The target was a methyl-accepting chemotaxis protein from Rhodococcus, with this sequence: MRGGVEGDFGRAAQQIGSAAVSAQLSLQVFADGRNTTAATDTALSDMLEEVDQAVSATADREVDTPDQGTLRAEVLQAANTVTGQIIRGRDIVAGVGEQTELTAVAAELGRTGTELLDLGDRLEAAG

The starting design was a 64-residue minibinder: FELDGYTVEITDDGTVTVFDEDGDVVLTIEDFSADRVLIAFDDDDNVYIYLYRDGRIYYLAIAR

All the structures and binding outcomes here came from computer prediction, and none was measured.

## Candidate 1: Y59R, I62M, A63Y

The first candidate put Y59R, I62M and A63Y into the binder's strand 7, and it was predicted to bind worse than the starting design, our initial reference. An aromatic ring gave way to a positive charge, and a new ring appeared near the chain's end. Neither design could be placed reliably on the target, so contacts offered no explanation. The reference stayed.

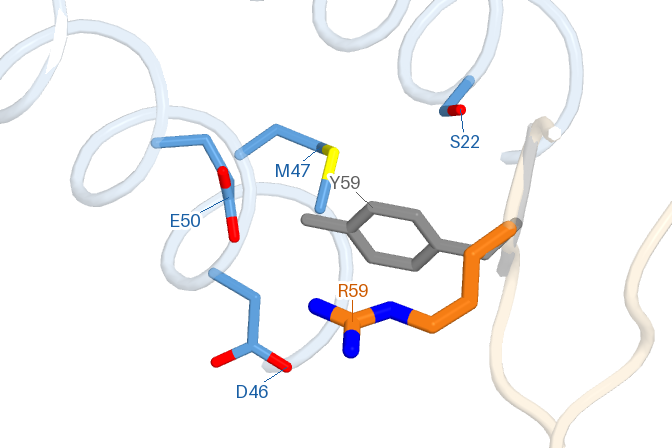
Binder substitution Y59R near target S22, D46, M47 and E50, with the old side chain in gray, the new one in orange and the target's residues in blue. Only one of the repeated predictions is pictured each time, with dashes for its possible hydrogen bonds; the description keeps to bonds found in a majority of the models.

## Candidate 2: I29Y, R56F, I62H

Next came I29Y in strand 4, with R56F and I62H in strand 7, a combination predicted to impair binding. Each substitution introduced a ring, and one also removed a positive charge. The binder's position remained uncertain, so no particular interaction could be blamed, and all three were dropped.

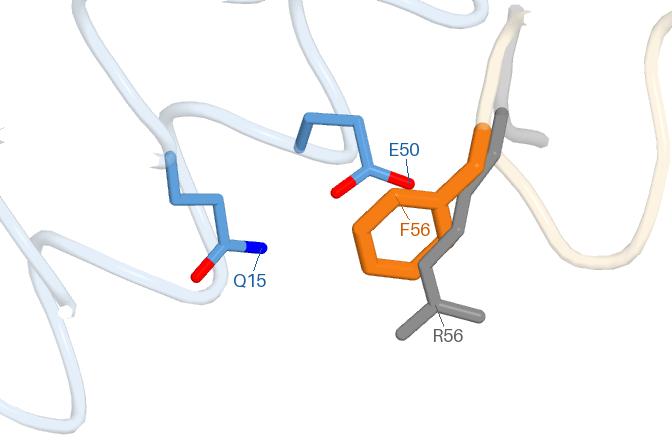
R56F with target Q15 and E50, the old binder superimposed on the new pose.

## Candidate 3: L51P

A lone substitution in strand 6, L51P, was predicted to be deleterious and was discarded. Proline lacks the backbone amide hydrogen that strands use to pair, so it may have disturbed the sheet. That was only an inference from chemistry, since there was still no dependable interface to inspect.

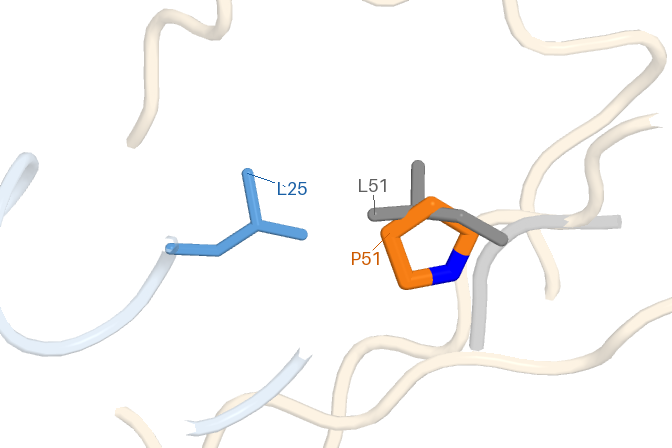
L51P beside target L25.

## Candidate 4: I57R

With I57R in strand 7, the design was predicted to bind far better. The isoleucine version had no well-defined place on the target, but this one settled into position, with the arginine forming a salt bridge to target E50. A long, positive side chain could reach a helix's glutamate and offer it a partner, as a hydrocarbon could not, and this plausibly helped orient the binder. This candidate became the reference.

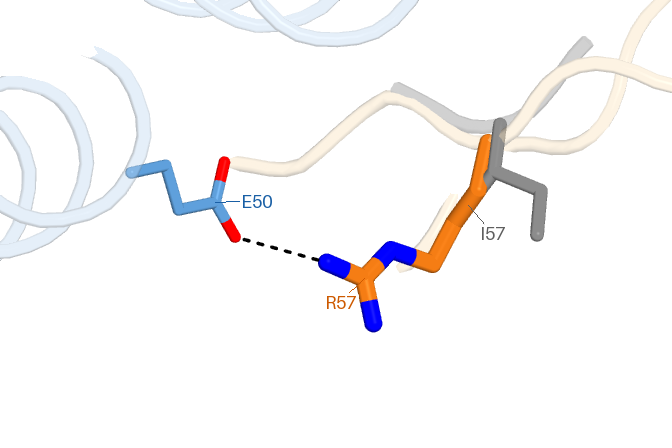
I57R beside target E50.

## Candidate 5: T28V, L60V, A61V

Three valines arrived together, T28V, L60V and A61V, and they were predicted to improve binding. In strand 4, binder T28 had only grazed target R34, whereas valine, with a methyl replacing the hydroxyl, rested against it. In strand 7, binder L60 had leaned on target V29, and the shorter valine met target L25 instead. Binder V61 kept the alanine's backbone hydrogen bond to target N35 and added contact with target A43.

Better nonpolar fit may have outweighed the loss of binder A63's contact with target T36, though no single valine could take the credit. All three were carried forward.

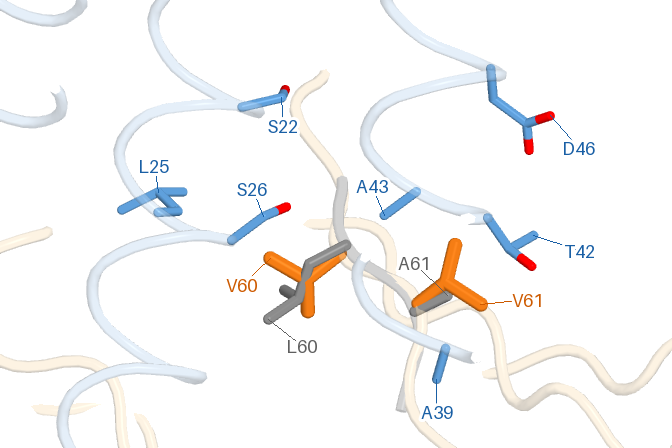
A61V and L60V among target S22, L25, S26, A39, T42, A43 and D46.

## Candidate 6: D20N, D45G, Y58F, A63P

The set D20N, D45G, Y58F and A63P was predicted to be beneficial, giving us a new reference. In strand 7, F58 lay against target S18, V21 and L117 just as the tyrosine had, suggesting that this largely nonpolar patch had no need of the hydroxyl. Binder P63 gave up a backbone hydrogen bond to target N35 and only brushed that residue, T36 and A39. Binder positions 20, in a loop, and 45, in strand 6, each shed a negative charge without engaging the target. The contacts left the gain unexplained.

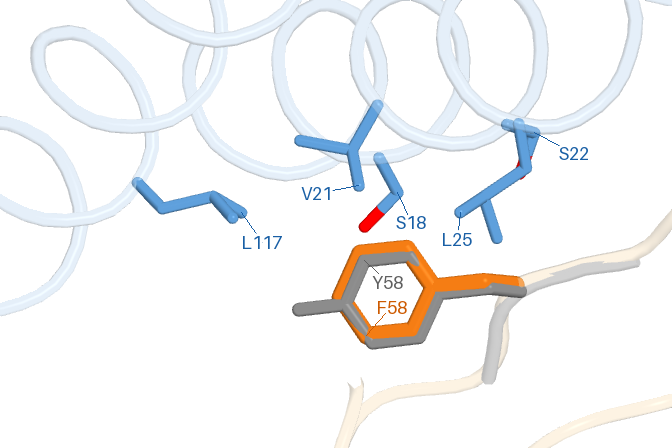
Y58F with target S18, V21, S22, L25 and L117.

## Candidate 7: I29P, R57P, I62K

I29P, R57P and I62K together were predicted to impair binding severely. In strand 4, P29 retained little of the isoleucine's contact with target L25. Nearby, binder L27, V28 and F32 lost their hold on target V29, R34 and L25, respectively.

There were additions too. Binder R57 had by now been only skimming target S18 and E50, and the proline made a backbone hydrogen bond to S18. Binder K62 exchanged packing against target N35 for a hydrogen bond to the backbone of target R34, while binder P63 settled onto target T36. Probably these could not repay the lost packing, which prolines within strands may have disrupted. The reference stood.

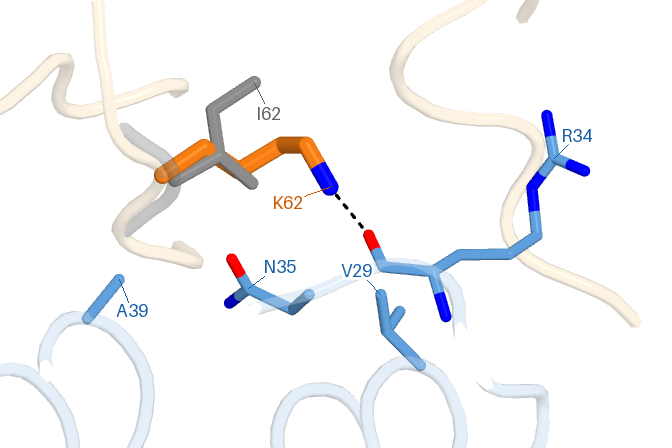
I62K near target V29, R34, N35 and A39.

## Candidate 8: V25E

V25E, in a binder loop, was predicted to be neutral. The valine had scarcely reached target R34, and the glutamate formed a salt bridge with it. Why no benefit? Charged groups must give up some water to pair, and between two loops that cost, along with lost flexibility, may have cancelled the attraction. The reference kept its valine.

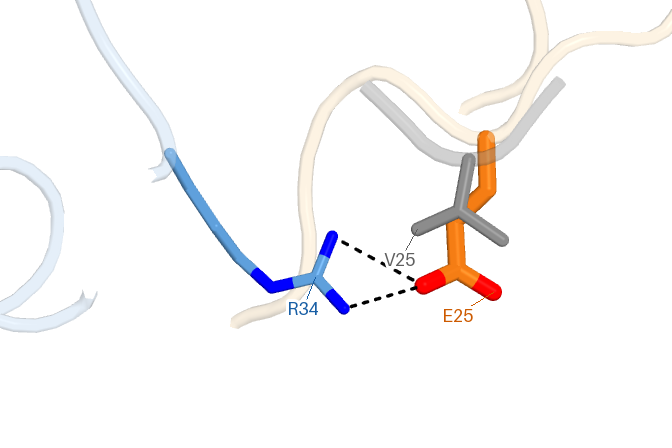
V25E beside target R34.

## Candidate 9: N46H, R57L, F58M, V61K

The candidate carrying N46H, R57L, F58M and V61K was predicted to bind far worse, and it no longer had a reliable position on the target. In the reference, binder F58 had covered target S18, V21 and L117, and binder V61 had sat against target A43, while binder N46 and R57 made only glancing contacts. Losing the ring or forcing lysine's charge into a nonpolar spot could each have hurt, as could removing the arginine. None of the four was kept.

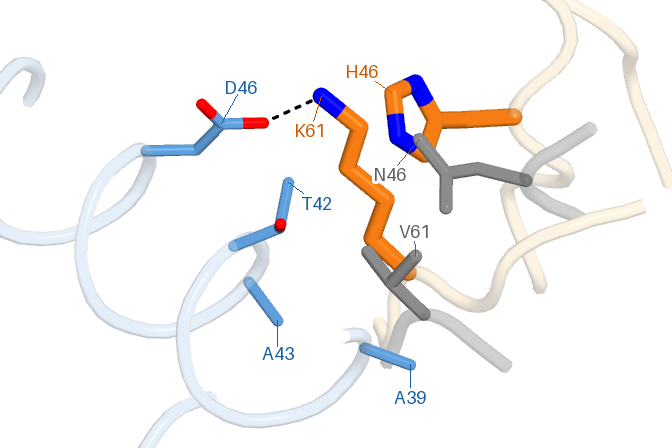
V61K and N46H with target A39, T42, A43 and D46.

## Candidate 10: L27E, Y48H, V61L

L27E, Y48H and V61L were predicted to be strongly deleterious, and the reference was retained. The binder's placement became uncertain, leaving us only the old contacts to reason from. Binder L27 had met target V29, a hydrophobic partner ill suited to glutamate. In strand 6, Y48 had hydrogen-bonded to target D46, which the shorter histidine might not reach. At binder position 61, leucine may have been too bulky beside target A43.

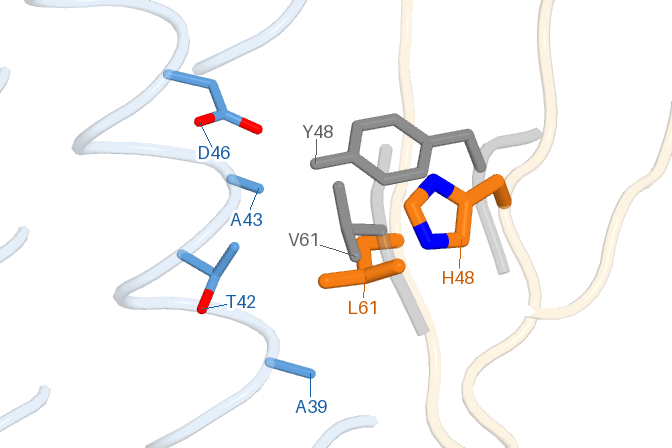
V61L and Y48H near target A39, T42, A43 and D46.

## Candidate 11: L51M, R57K, V60A

Binding was predicted to be far worse with L51M, R57K and V60A. Binder residue 51 stayed at the fringe of target L25. At position 60, alanine lost the valine's packing against that leucine and merely brushed target S26. Binder K57 still grazed target S18 but no longer E50, and binder Y59 lost both its hydrogen bond and its packing with that glutamate.

Modest chemical changes thus seemed to loosen two parts of the interface at once, which a new contact between binder P63 and target A39 did not offset. The candidate was set aside.

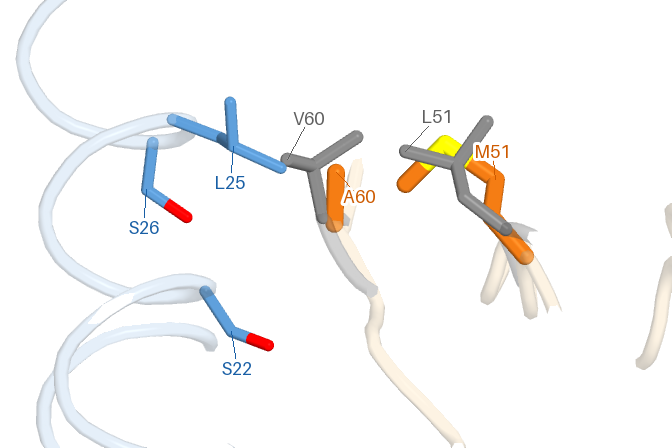
V60A and L51M with target S22, L25 and S26.

## Candidate 12: L27Y, F32L, Y48R, R56P

Then came L27Y, F32L, Y48R and R56P, which were predicted to impair binding greatly. No trustworthy arrangement of the complex remained. Binder R56 had formed a salt bridge with target D121, lain against target L117 and hydrogen-bonded to that leucine's backbone, and proline had neither the charge nor the reach for this role. But the other substitutions altered the binder's partners for target V29, L25 and D46, so the damage could not be assigned to proline alone. The reference was unchanged.

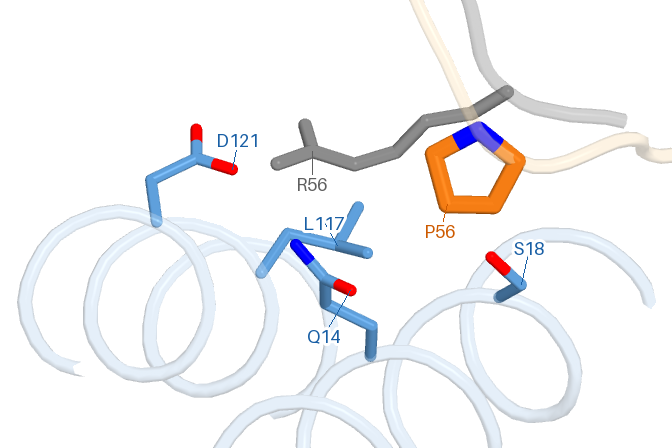
R56P with target Q14, S18, L117 and D121, the variant superimposed on the earlier design's pose.

## Candidate 13: L3F, V16T, N46L

With L3F, V16T and N46L, the design was predicted to bind better. In strand 6, N46 had hardly met target T42, whereas leucine nestled against it, perhaps by offering a nonpolar surface to the threonine's methyl group. Binder positions 3 and 16, in strands 1 and 3, had no consistent target contact before or after. The leucine was the most visible explanation, although it was never tested alone. All three entered the reference.

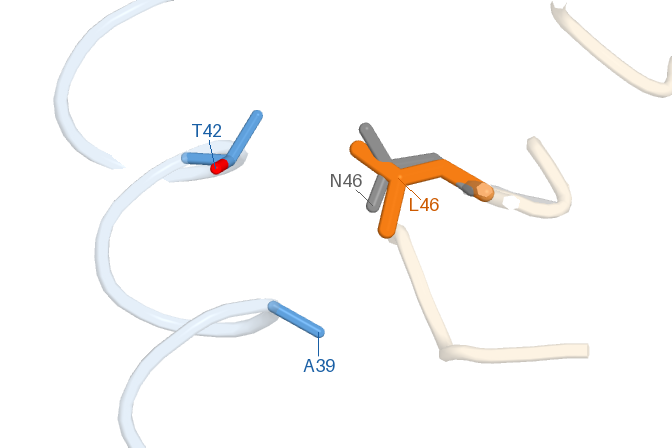
N46L beside target A39 and T42.

## Candidate 14: F1M, I39L, I49V

F1M, I39L and I49V were predicted to improve binding, and they were carried forward. These swapped one hydrophobic side chain for another in binder strands 1, 5 and 6, and none of the residues, old or new, held a steady contact with the target. They may have adjusted the binder's own packing, but the contacts supplied no answer.

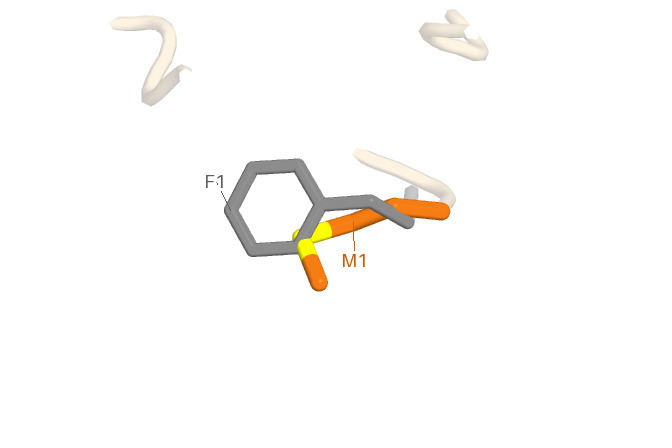
F1M, with no target residue near enough to be drawn.

## Candidate 15: F32N, L51T, R57Y

The combination of F32N, L51T and R57Y was predicted to be deleterious. From a binder loop, F32 had pressed against target L25, and the smaller, polar asparagine only skimmed it. Binder T51 picked up a faint contact with the same leucine, while Y57 lacked the arginine's light touch on target E50. Binder Y59 lost packing with target D46 and gained it with S22, and binder V60 and P63 gained target S26 and T36, respectively. Uncovering the target's leucine and removing the positive charge may have outweighed those additions. The reference stayed.

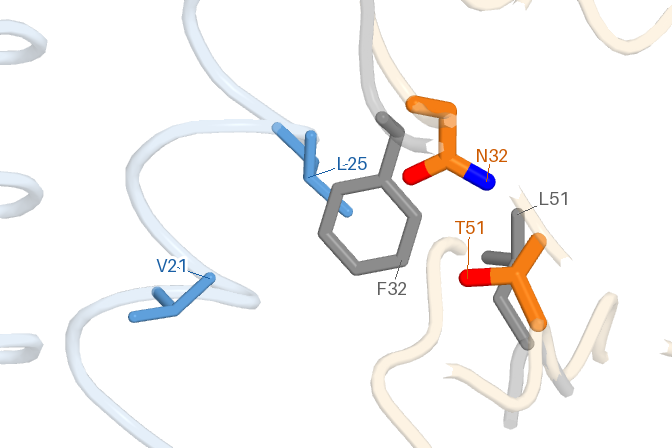
F32N and L51T with target V21 and L25.

## Candidate 16: L38E

On its own, L38E in strand 5 was predicted to leave binding about the same. Neither side chain engaged the target steadily, which probably explained why a new charge was tolerated. Binder Y59 lost its packing against target D46 at no evident cost. The substitution was not adopted.

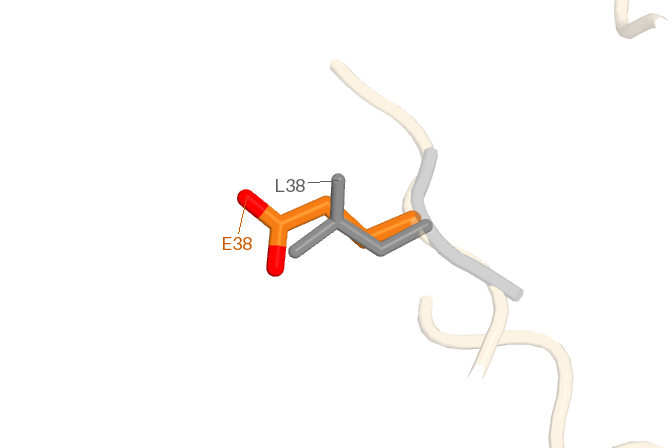
L38E, with no target residue close enough to appear.

## Candidate 17: Y6F, L39V, V49L, V61I

Y6F, L39V, V49L and V61I gave a candidate predicted to bind far worse. Only position 61 was in steady contact with the target. There, isoleucine preserved the backbone hydrogen bond to target N35 and touched target A39 and T42 as well as A43. Binder F32 also gained target V21, yet binder L46 lost target T42, and binder Y59 stopped packing against target D46 and E50.

One extra carbon may have crowded the neighbors out of place, although the other three substitutions could have shifted the fold. The reference was kept.

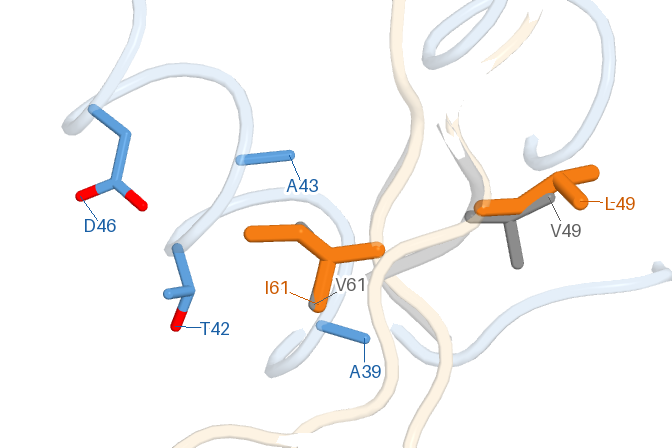
V61I and V49L with target A39, T42, A43 and D46.

## Candidate 18: Y48L, L51Y, R56K

Y48L, L51Y and R56K were predicted to be highly deleterious, and the binder could no longer be placed with confidence. Leucine had no hydroxyl to continue binder Y48's hydrogen bond to target D46. Lysine kept binder R56's charge but lacked the broad, flat end that may have suited target D121 and L117. Tyrosine added bulk at binder position 51, which had no steady target contact in the reference. Any of these could have contributed, and all were rejected.

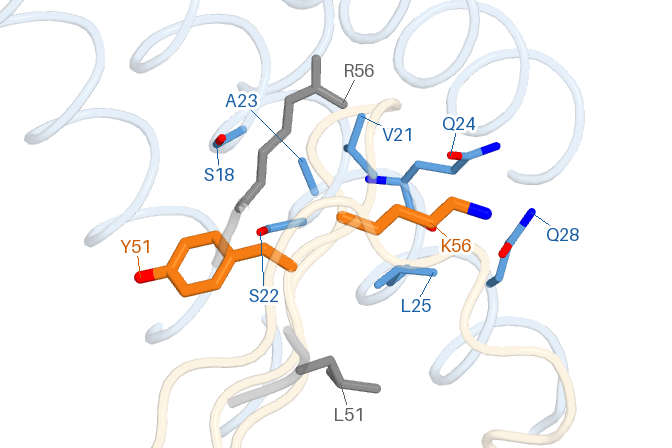
R56K and L51Y with target S18, V21, S22, L25 and Q28 among the residues drawn, the variant overlaid on the earlier design's pose.

## What the predictions favored

The best design overall was candidate 14, which also carried the substitutions of candidates 4, 5, 6 and 13. It had a confidently modelled interface and was predicted to bind far better than the start.

Its sequence was: MEFDGYTVEITDDGTTTVFNEDGDVVLVIEDFSADRVLLAFDDDGLVYVYLYRDGRRFYVVIPR

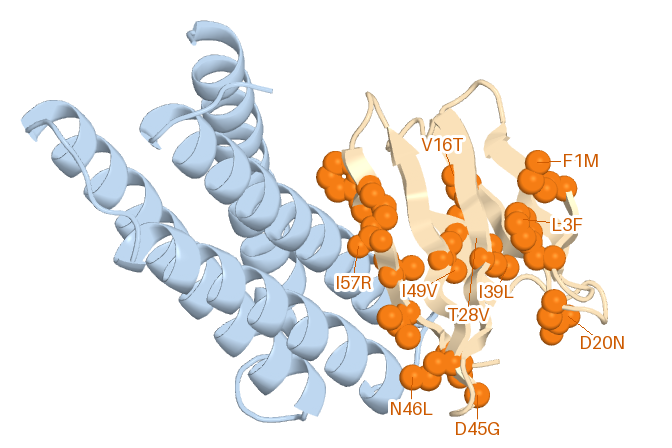
The whole final complex, with the target in pale blue, the binder in pale orange and the side chains that differ from the start as orange spheres.

So what did this target want? The predictions favored a binder with strand 7 laid against the target's helices. Arginine at binder position 56 paired with target D121, and an aromatic ring at 58 covered target S18, V21 and L117. Binder Y59 lay against target D46, M47 and E50, hydrogen-bonding to E50 and, through the backbone, to target S22. Compact valines at binder positions 60 and 61 fitted target L25 and A43, the latter valine also making a backbone hydrogen bond to target N35. Arginine at binder position 57 was the only substitution predicted to help in isolation, although its salt bridge did not persist.

Around that strand, the favored side chains were mostly hydrophobic: binder L27, V28, F32 and L46 met target V29, R34, L25 and T42, respectively, while binder Y48 supplied a hydrogen bond to target D46.

The predictions disfavored proline in the middle of strands, charge at binder positions 27 and 61, anything larger than valine at 61, smaller side chains at 32 and 60, and replacement of binder Y48, R56 or R57. Most of those warnings came from combined substitutions, so each remained tentative. Across the series, preserving the existing fit tended to count for more in the predictions than adding one more contact.